Editing a minibinder against a bacterial Cbs-like protein

Target, the Cbs-like protein: MLRDITAGDIMTTPVYTVKPDDPLTRVIALLCTHRISGVPVVDKSGHLMGLVSERDILEAMHPGAAGLRGKKPRRSSSQGLRDISKIRARDVMARHIVTATPETEPLRLASLMALHKIRRVPIIVGKKLVGIVSHGDVYRAIFETEQWPPVRAGRQAGGGGKTK

Starting binder: MKKKINKDDFREKFLEKIEENGIPKKFQKYFLKIFDKFVDLLFEEEGSDELEITEEDLEEIVEFFLELFLFFLKRNF

Computed backbone of the complex, before any changes:
């Protein structure tokens, strides 16, 4: 099948998720343990409520980095590390989430990611989360499904063509 | 500041980036073909023949797609 690969074919499953009231430390543990860059937040029914990205975590843990937006950094060394056990997934999650369906083609996922400046898209059926696709998944799918021109080993001239 | 950007504006920006990055001519026709499909899908997603975005947004979208081609070139050397 040439161009029939869909989000359902490339999405990551099972999806590691958290509940809205789970502590941020659980989100961090999932990211580190499973080498993923975002964790969906779902309710008891598996319905998507939000997404916590690496960027969201960084901003939550280092308010000084977000302080360029008017937030002042007032701290001692212990204040510089927030008590992350009290930060919940719902406190940091993005709530306005661009999503797609399992039938969505990879190039359309790339367009959504570019347009909305996001690096992952939760895949849903109705409100139920069924998977997640990263930009790496999309790049790999496009690379594997499009007819790329053959590229000879680059030992010629070292690249940087000046004339032509 | 936001402007009304059409498909031709995307294509022009892409051609500029291809030139800036020294993309070999033999790849340009292929890359442009895929880029045009990508842009068509962008506009379908918005449901319009024009996007209201900034020049910076235009550059970022084109750069996002160019990353794919640079990734491809790097992996095939």
């Amino acid at each position: 099948m040439l161009r029939d690969i869909t989000a359902g074919d490339i999405m990551t499953t099972p999806v590691y998720t958290v509940k809205p009231d789970d502590p941020l430390t659980r989100v961090i543990a999932l990211l580190c343990t499973h080498r993923i860059s975002g964790v969906p937040v779902v309710d008891k029914s598996g319905h998507l409520m939000g997404l916590v990205s690496e960027r969201d975590i960084l901003e939550a843990m280092h308010p000084g980095a977000a302080g360029l937006r008017g937030k002042k950094p007032r701290r001692s060394s212990s204040q510089g590390l927030r008590d992350i056990s009290k930060i919940r997934a719902r406190d940091v999650m993005a709530r306005h989430i661009v999503t797609a369906t399992p039938e969505t083609e990879p190039l359309r996922l790339a367009s959504l990611m570019a347009l909305h400046k996001i690096r992952r898209v939760p895949i849903i059926v109705g409100k139920k989360l069924v998977g997640i696709v990263s930009h790496g998944d999309v790049y790999r799918a496009i690379f594997e499904t499009e007819q790329w021109p053959p590229v000879r080993a680059g030992r010629q001239a070292g690249g940087g063509g000046k004339t032509k | 500041m936001k402007k009304k950007i059409n498909k031709d504006d995307f294509r022009e920006k892409f051609l500029e980036k291809i030139e800036e990055n020294g993309i070999p001519k033999k790849f340009q026709k292929y890359f442009l073909k895929i880029f045009d499909k990508f842009v068509d899908l962008l506009f379908e997603e918005e449901g319009s023949d024009e996007l209201e975005i900034t020049e910076e947004d235009l550059e970022e979208i084109v750069e996002f797609f160019l990353e794919l081609f640079l990734f491809f070139l790097k992996r095939n050397f």

All structures here were computed rather than measured, as was every verdict on whether an edit strengthened, weakened or maintained binding.

Step 1. L42A shortened the binder's Leu42, which lay in its second helix against the target's Ser111 and Leu115. The variant ranked lower than the starting baseline and was dropped. Alanine still touched Leu115 but no longer reached Ser111, so in this design the longer side chain probably supplied useful packing.

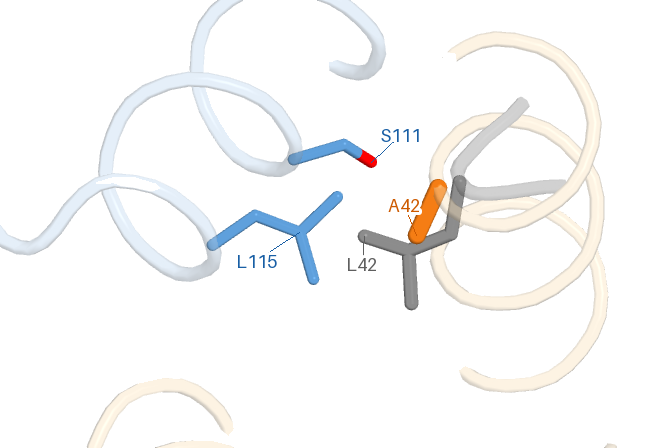
L42A beside the target's Ser111 and Leu115, with the old side chain in gray, the new one in orange and target residues in blue. Throughout, dashed lines are the polar contacts of just the one model drawn; a bond that most other predictions lack is treated as absent in the text.

Step 2. F38Q put a polar amide in place of the binder's Phe38, which packed against the target's Ala110, Ser111 and Ala114 and made a backbone hydrogen bond to Ser111. This ranked lower and was discarded. The complex could not be modelled with confidence, leaving the new contacts unknown. One plausible cost was burying glutamine against a largely nonpolar patch without partners for its amide.

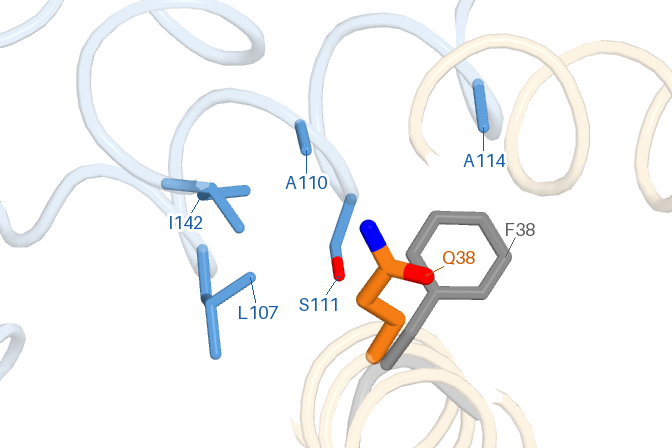
F38Q with the target's Leu107, Ala110, Ser111, Ala114 and Ile142.

Step 3. F38A cut the same ring, on the target's Ala110, Ser111 and Ala114, back to a methyl group. The design ranked higher and became the baseline. Ala38 kept the backbone hydrogen bond and touched the target's Leu107, while the binder's Phe65, from the third helix, picked up Ala110 and Ala114. Alanine apparently made room for another ring to cover the patch, whereas glutamine would have stayed fairly bulky while adding polarity.

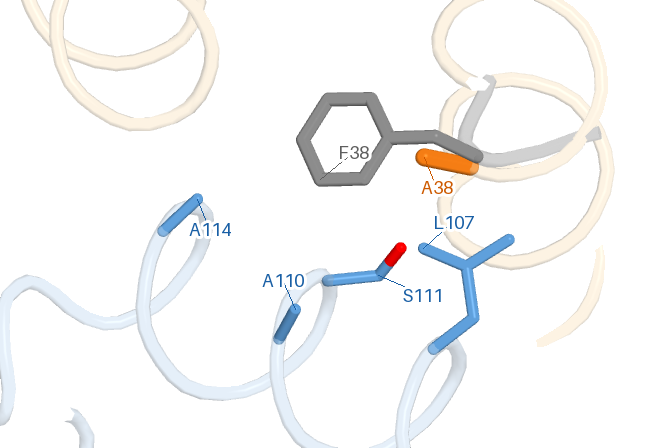
F38A with the target's Leu107, Ala110, Ser111 and Ala114.

Step 4. Y30Q/L41F/E56K changed the binder's Tyr30, which rested on the target's Pro149, Leu41, which lay against Leu107 and Arg108, and Glu56, which had no lasting target contact. The combination ranked higher, and all three edits were carried forward. Gln30 hydrogen-bonded to the backbone of the target's Gln147 and packed against that residue and Trp148. Phe41 kept the leucine's partners, and Lys56 stayed off the interface. Elsewhere, the binder's Leu42 regained Ser111, Glu45 lost its salt bridge to Arg108, and Glu46 left Leu115. The hydrogen bond or the broader ring may have helped, but the edits were not tested separately.

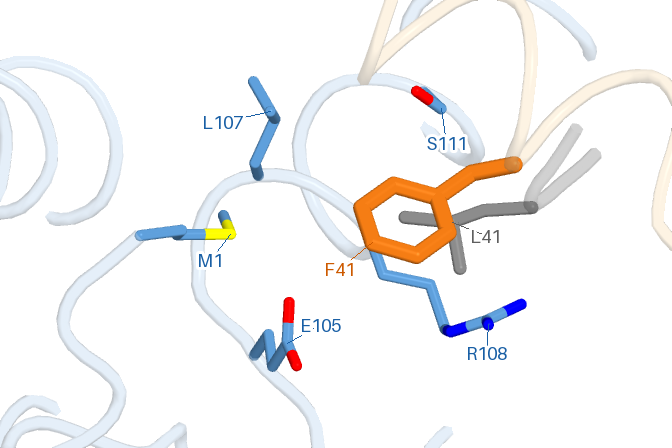
L41F with nearby target residues, including Glu105, Leu107, Arg108 and Ser111.

Step 5. F31L removed the aromatic ring that the binder's Phe31 laid against the target's Trp148. The ranking held about level, and the baseline stayed. Leucine also packed on Trp148, and the binder's Phe69 gained a contact with the target's Phe143. Hydrophobic contact seemed sufficient here, even without a ring.

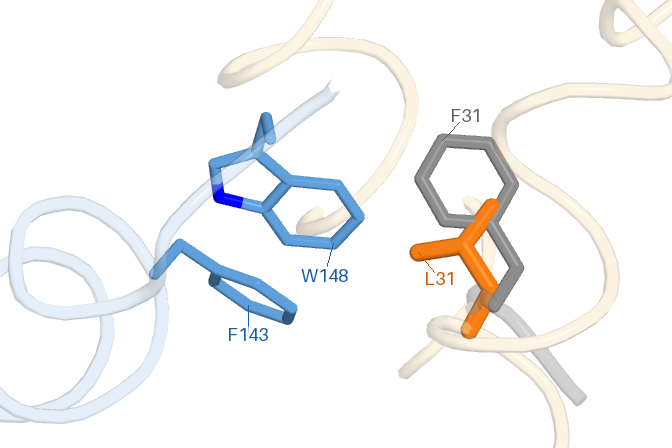
F31L beside the target's Phe143 and Trp148.

Step 6. D57E lengthened the binder's Asp57, a third-helix residue salt-bridged to the target's Lys117. It ranked about the same and was not adopted. Glu57 made no persistent target contact, which suggested that this salt bridge mattered little, perhaps because the binder's Glu60 could also pair with that lysine.

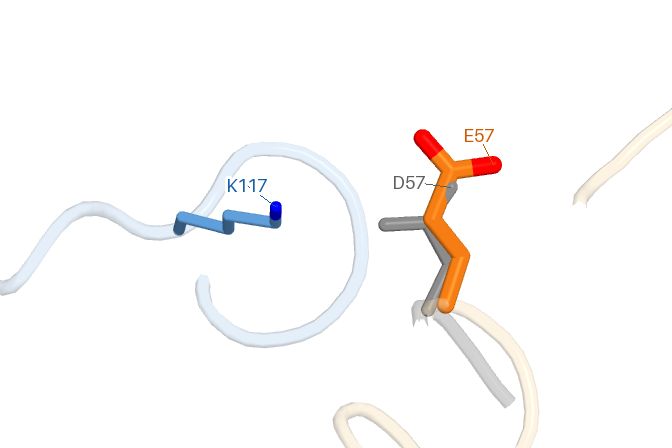
D57E near the target's Lys117.

Step 7. F41W enlarged the binder's ring lying on the target's Leu107 and Arg108. The result ranked lower, so Phe41 remained. Tryptophan touched the same residues, but the binder's Glu44 lost its salt bridge to Arg108. The bigger indole may have disturbed the arginine at a site that accommodated both leucine and phenylalanine.

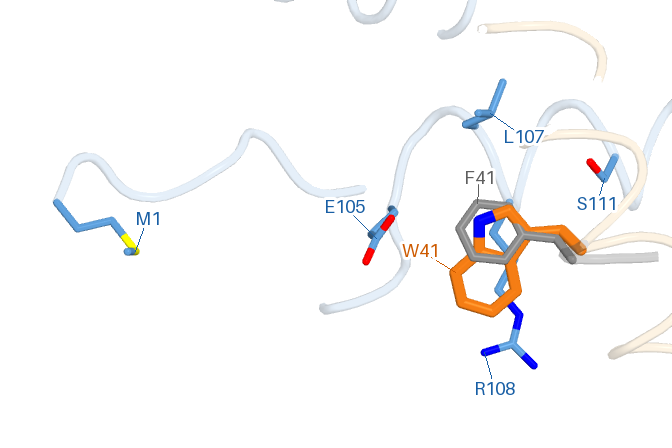
F41W with nearby target residues, including Glu105, Leu107, Arg108 and Ser111.

Step 8. E46V/L68M replaced the binder's Glu46, by then without a stable target contact, and Leu68, which packed on the target's Tyr139 and Ile142. Together they ranked higher and formed the new baseline. Val46 reached the target's Leu115, and Met68 kept the leucine's partners. The binder's Phe64 gained Tyr139 and its Glu67 formed a salt bridge with Arg119, while Leu42 lost Ser111. Valine is a more natural neighbor for leucine than a carboxylate is, and flexible methionine may have let the third helix settle, but neither edit could be credited alone.

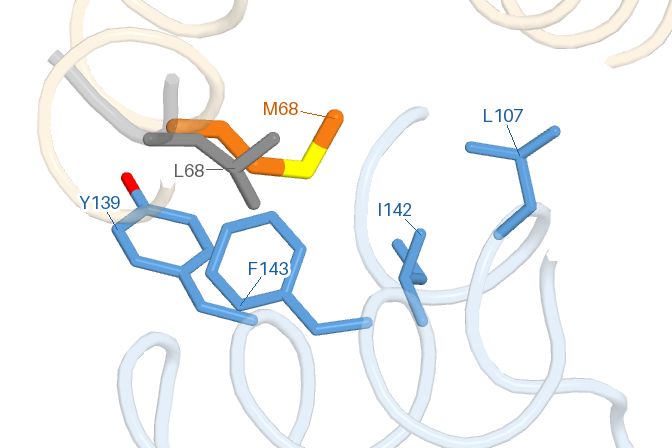
L68M with the target's Leu107, Tyr139, Ile142 and Phe143.

Step 9. K26V/R75K altered the binder's Lys26, which hydrogen-bonded to the backbone of the target's Pro150, and Arg75, which had no regular partner on the target. The ranking was essentially unchanged, and neither edit was kept. Val26 packed on the target's Pro149 and Lys75 on Phe143. The binder's Glu67 and Phe72 also gained contacts with Tyr139, including a hydrogen bond from Glu67. These additions may simply have offset the lost bond to Pro150.

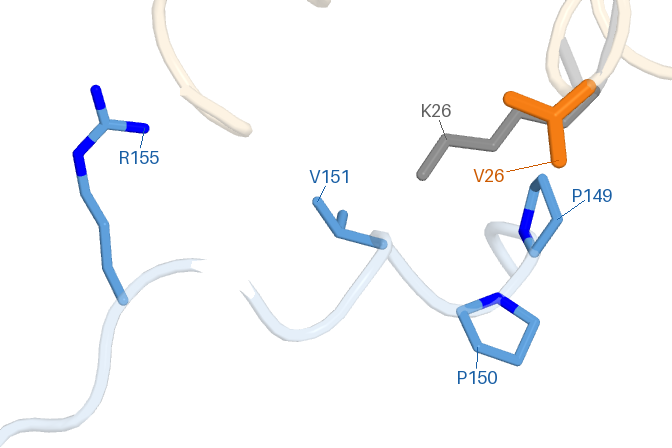
K26V near the target's Pro149, Pro150, Val151 and Arg155.

Step 10. I34T/F41L/L42K changed three hydrophobic residues along the binder's second helix. Ile34 touched the target's Leu107, Glu146 and Trp148, Phe41 touched Glu105, Leu107 and Arg108, and Leu42 touched Leu115. The variant ranked far lower and was set aside. No reliable binding arrangement emerged. Since leucine had served at position 41 earlier, the likelier causes were the polar threonine in a hydrophobic site and the lysine charge beside Leu115, although neither was isolated.

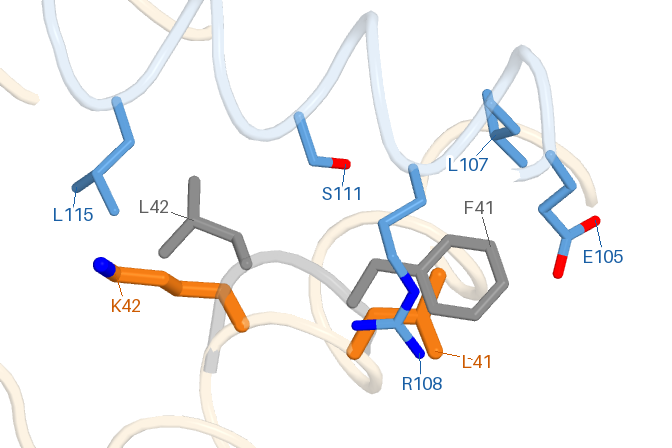
F41L/L42K, with the variant laid onto the earlier design's pose, beside the target's Glu105, Leu107, Arg108, Ser111 and Leu115.

Step 11. E12R/K26V reversed the charge of the binder's Glu12, in the first helix and off the interface, and again replaced Lys26, the partner of the target's Pro150 backbone. This ranked on a par with the baseline, which was retained. Arg12 found no steady partner, and Val26 again met the target's Pro149. Nonpolar packing on a proline ring looked like an even trade for the hydrogen bond.

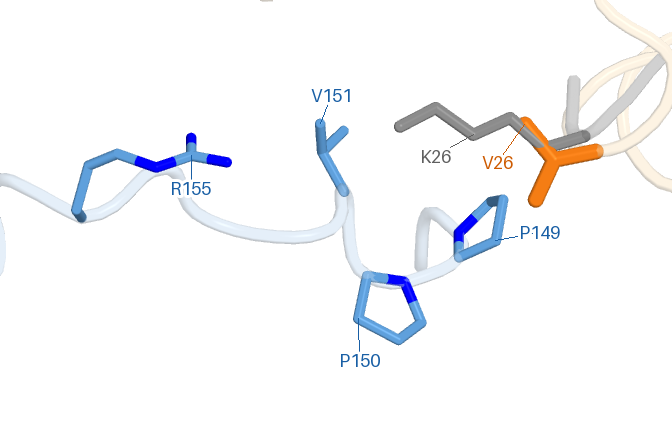
K26V with the target's Pro149, Pro150, Val151 and Arg155.

Step 12. N76H swapped the binder's Asn76, which touched the target's Val151 from the end of the third helix, for histidine. The ranking barely moved, and Asn76 stayed. Histidine only grazed Val151, so this peripheral contact probably contributed little.

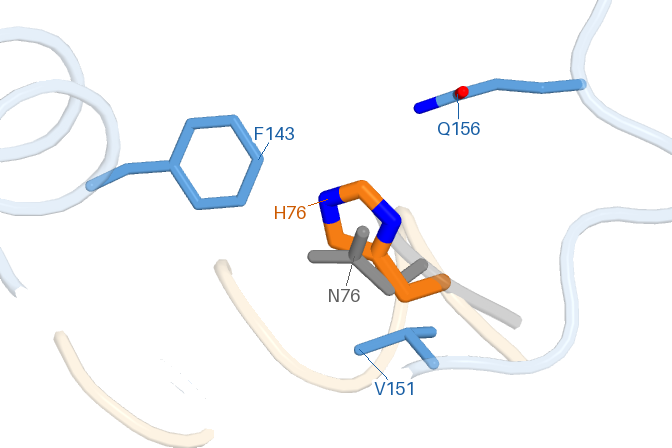
N76H, with the old binder laid onto the new pose, near the target's Phe143, Val151 and Gln156.

Step 13. F64N/N76L replaced the binder's Phe64, which covered the target's Ala110, Met113, Ala114 and Tyr139, and Asn76, next to Val151. The pair ranked about even with the baseline and was not taken up. Asn64 retained only Ala114, while Leu76 packed on the target's Phe143 and Trp148. The binder's Ile61, Glu67 and Phe71 gained Leu115, Tyr139 and Arg140, respectively, and Met68 lost Ile142. The new packing may have compensated for the missing ring, so this did not establish that Phe64 was dispensable by itself.

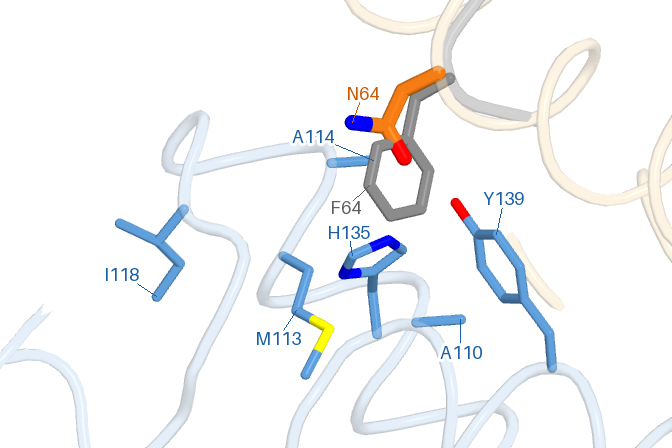
F64N with the target's Ala110, Met113, Ala114, Ile118, His135 and Tyr139.

Step 14. L42A shortened the binder's Leu42 again, now that it packed only on the target's Leu115. This time the ranking stayed about the same, and the baseline was left alone. Ala42 just brushed Ser111 and Leu115. The contrast with step 1 probably reflected the surroundings: the leucine had already lost Ser111, and the binder's Val46 now helped cover Leu115.

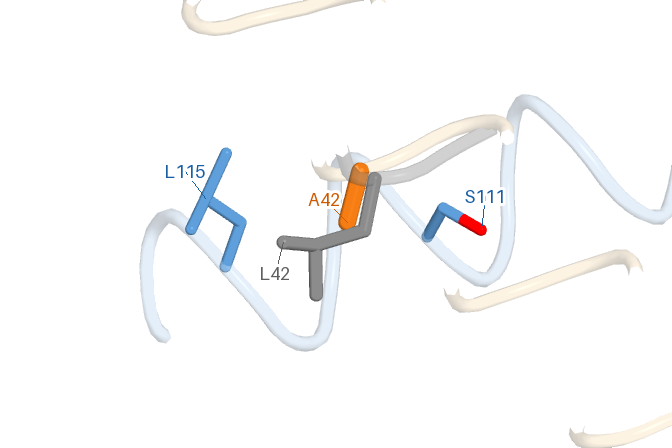
L42A beside the target's Ser111 and Leu115.

Step 15. K26V/L42A combined edits at the binder's Lys26, bonded to the target's Pro150 backbone, and Leu42, on Leu115. No clear change in ranking followed, and neither was retained. Val26 lay on Pro149, while Ala42 made only faint contact with Ser111 and Leu115. Both sites appeared tolerant even when changed together.

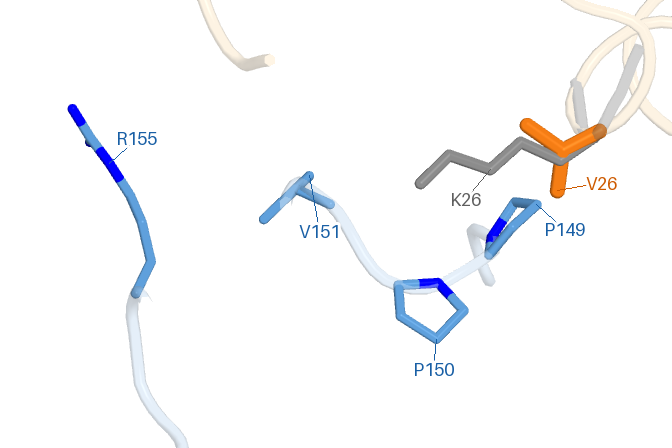
K26V beside the target's Pro149, Pro150, Val151 and Arg155.

Step 16. M68L/F71L/F77W changed the binder's Met68, on the target's Tyr139 and Ile142, Phe71, also on Tyr139, and the terminal Phe77, which had no consistent contact. The design ranked much like the baseline and did not replace it. Both leucines packed on Tyr139, but Leu68 missed Ile142, and Trp77 merely skimmed the target's Arg152. The binder's Phe64 lost Tyr139, and Glu67 lost its salt bridge to Arg119. Those contacts had arrived in step 8, so their loss without a clear penalty cast doubt on them as the reason for that gain.

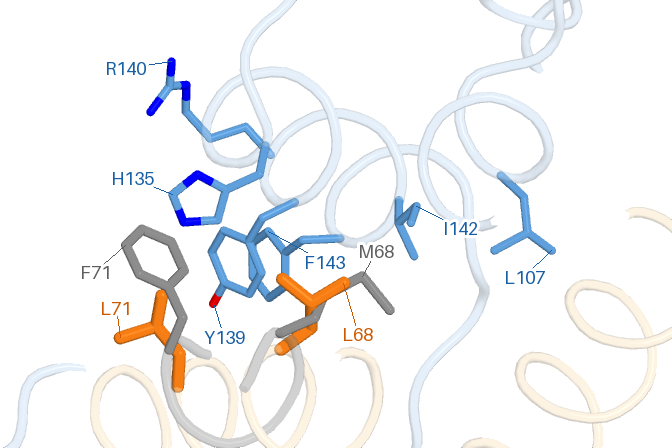
M68L/F71L with nearby target residues, including Tyr139, Arg140, Ile142 and Phe143.

Step 17. L42A/L51I edited the binder's Leu42, which packed on the target's Leu115, and Leu51, a strand residue just within reach of it. The ranking was again level, so the baseline stood. Ala42 lightly touched Ser111 and Leu115, and Ile51 remained marginal, as might be expected for a conservative swap at the rim.

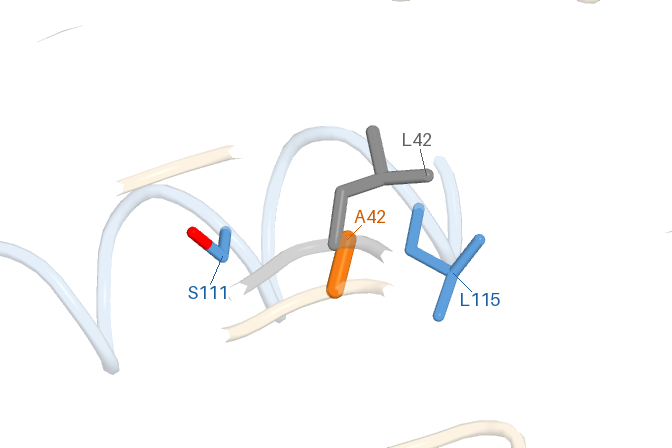
L42A with the target's Ser111 and Leu115.

Step 18. R11L/E12R replaced the binder's Arg11 and Glu12, first-helix residues that did not steadily touch the target. The variant ranked about the same and was not carried forward. Neither new side chain engaged the target, which likely explained the indifference.

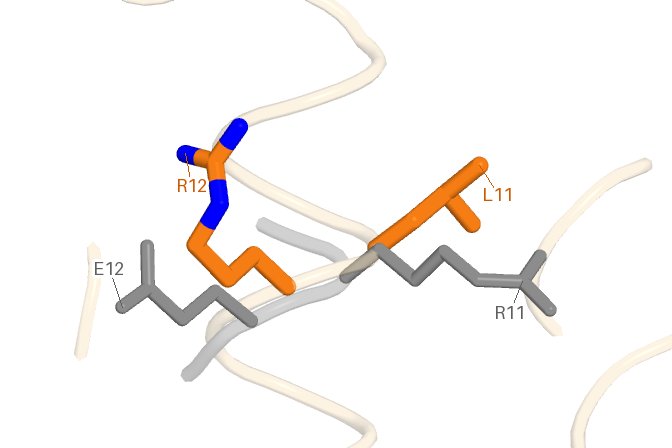
R11L/E12R, with no target residue close enough to be drawn.

The best design was the baseline from step 8, carrying Y30Q/F38A/L41F/E46V/E56K/L68M. It ranked far higher than the start, and its interface was predicted with confidence.

Final binder: MKKKINKDDFREKFLEKIEENGIPKKFQKQFLKIFDKAVDFLFEEVGSDELEITEKDLEEIVEFFLEMFLFFLKRNF

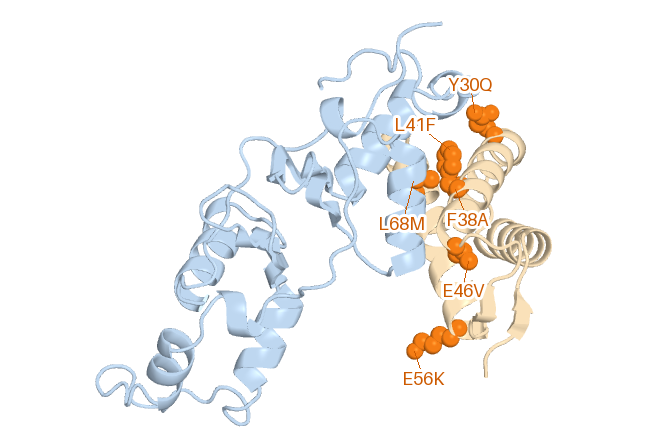
The whole final complex, with the target in pale blue, the binder in pale orange and the side chains that differ from the start as orange spheres.

Against this target, the predictions favored well-fitted nonpolar packing from the binder's second and third helices along the target helix from Leu107 to Leu115. The clearest preference was alanine at binder position 38, which left room for Phe65 on the target's Ala110 and Ala114. Around it, they favored isoleucine at 34 between the target's Leu107 and Trp148, phenylalanine at 41 over Leu107 and Arg108, and nonpolar cover for Leu115 from positions 42 and 46, though the evidence for Ile34 and Val46 came from combined edits.

The target's Tyr139, Ile142, Phe143 and Trp148 took hydrophobic side chains from binder positions 31, 68, 71 and 72, with leucine tolerated at the first three. Polar contacts lined the edges, including the binder's Gln30 to the target's Gln147 backbone and Glu44 to Arg108, while the salt bridges from Asp57 and Glu67 could be lost with little predicted cost. The predictions argued against glutamine at 38, tryptophan at 41, and polar or charged residues introduced together at 34 and 42. They tolerated trimming Leu42 only in the later baseline, where Val46 also covered Leu115.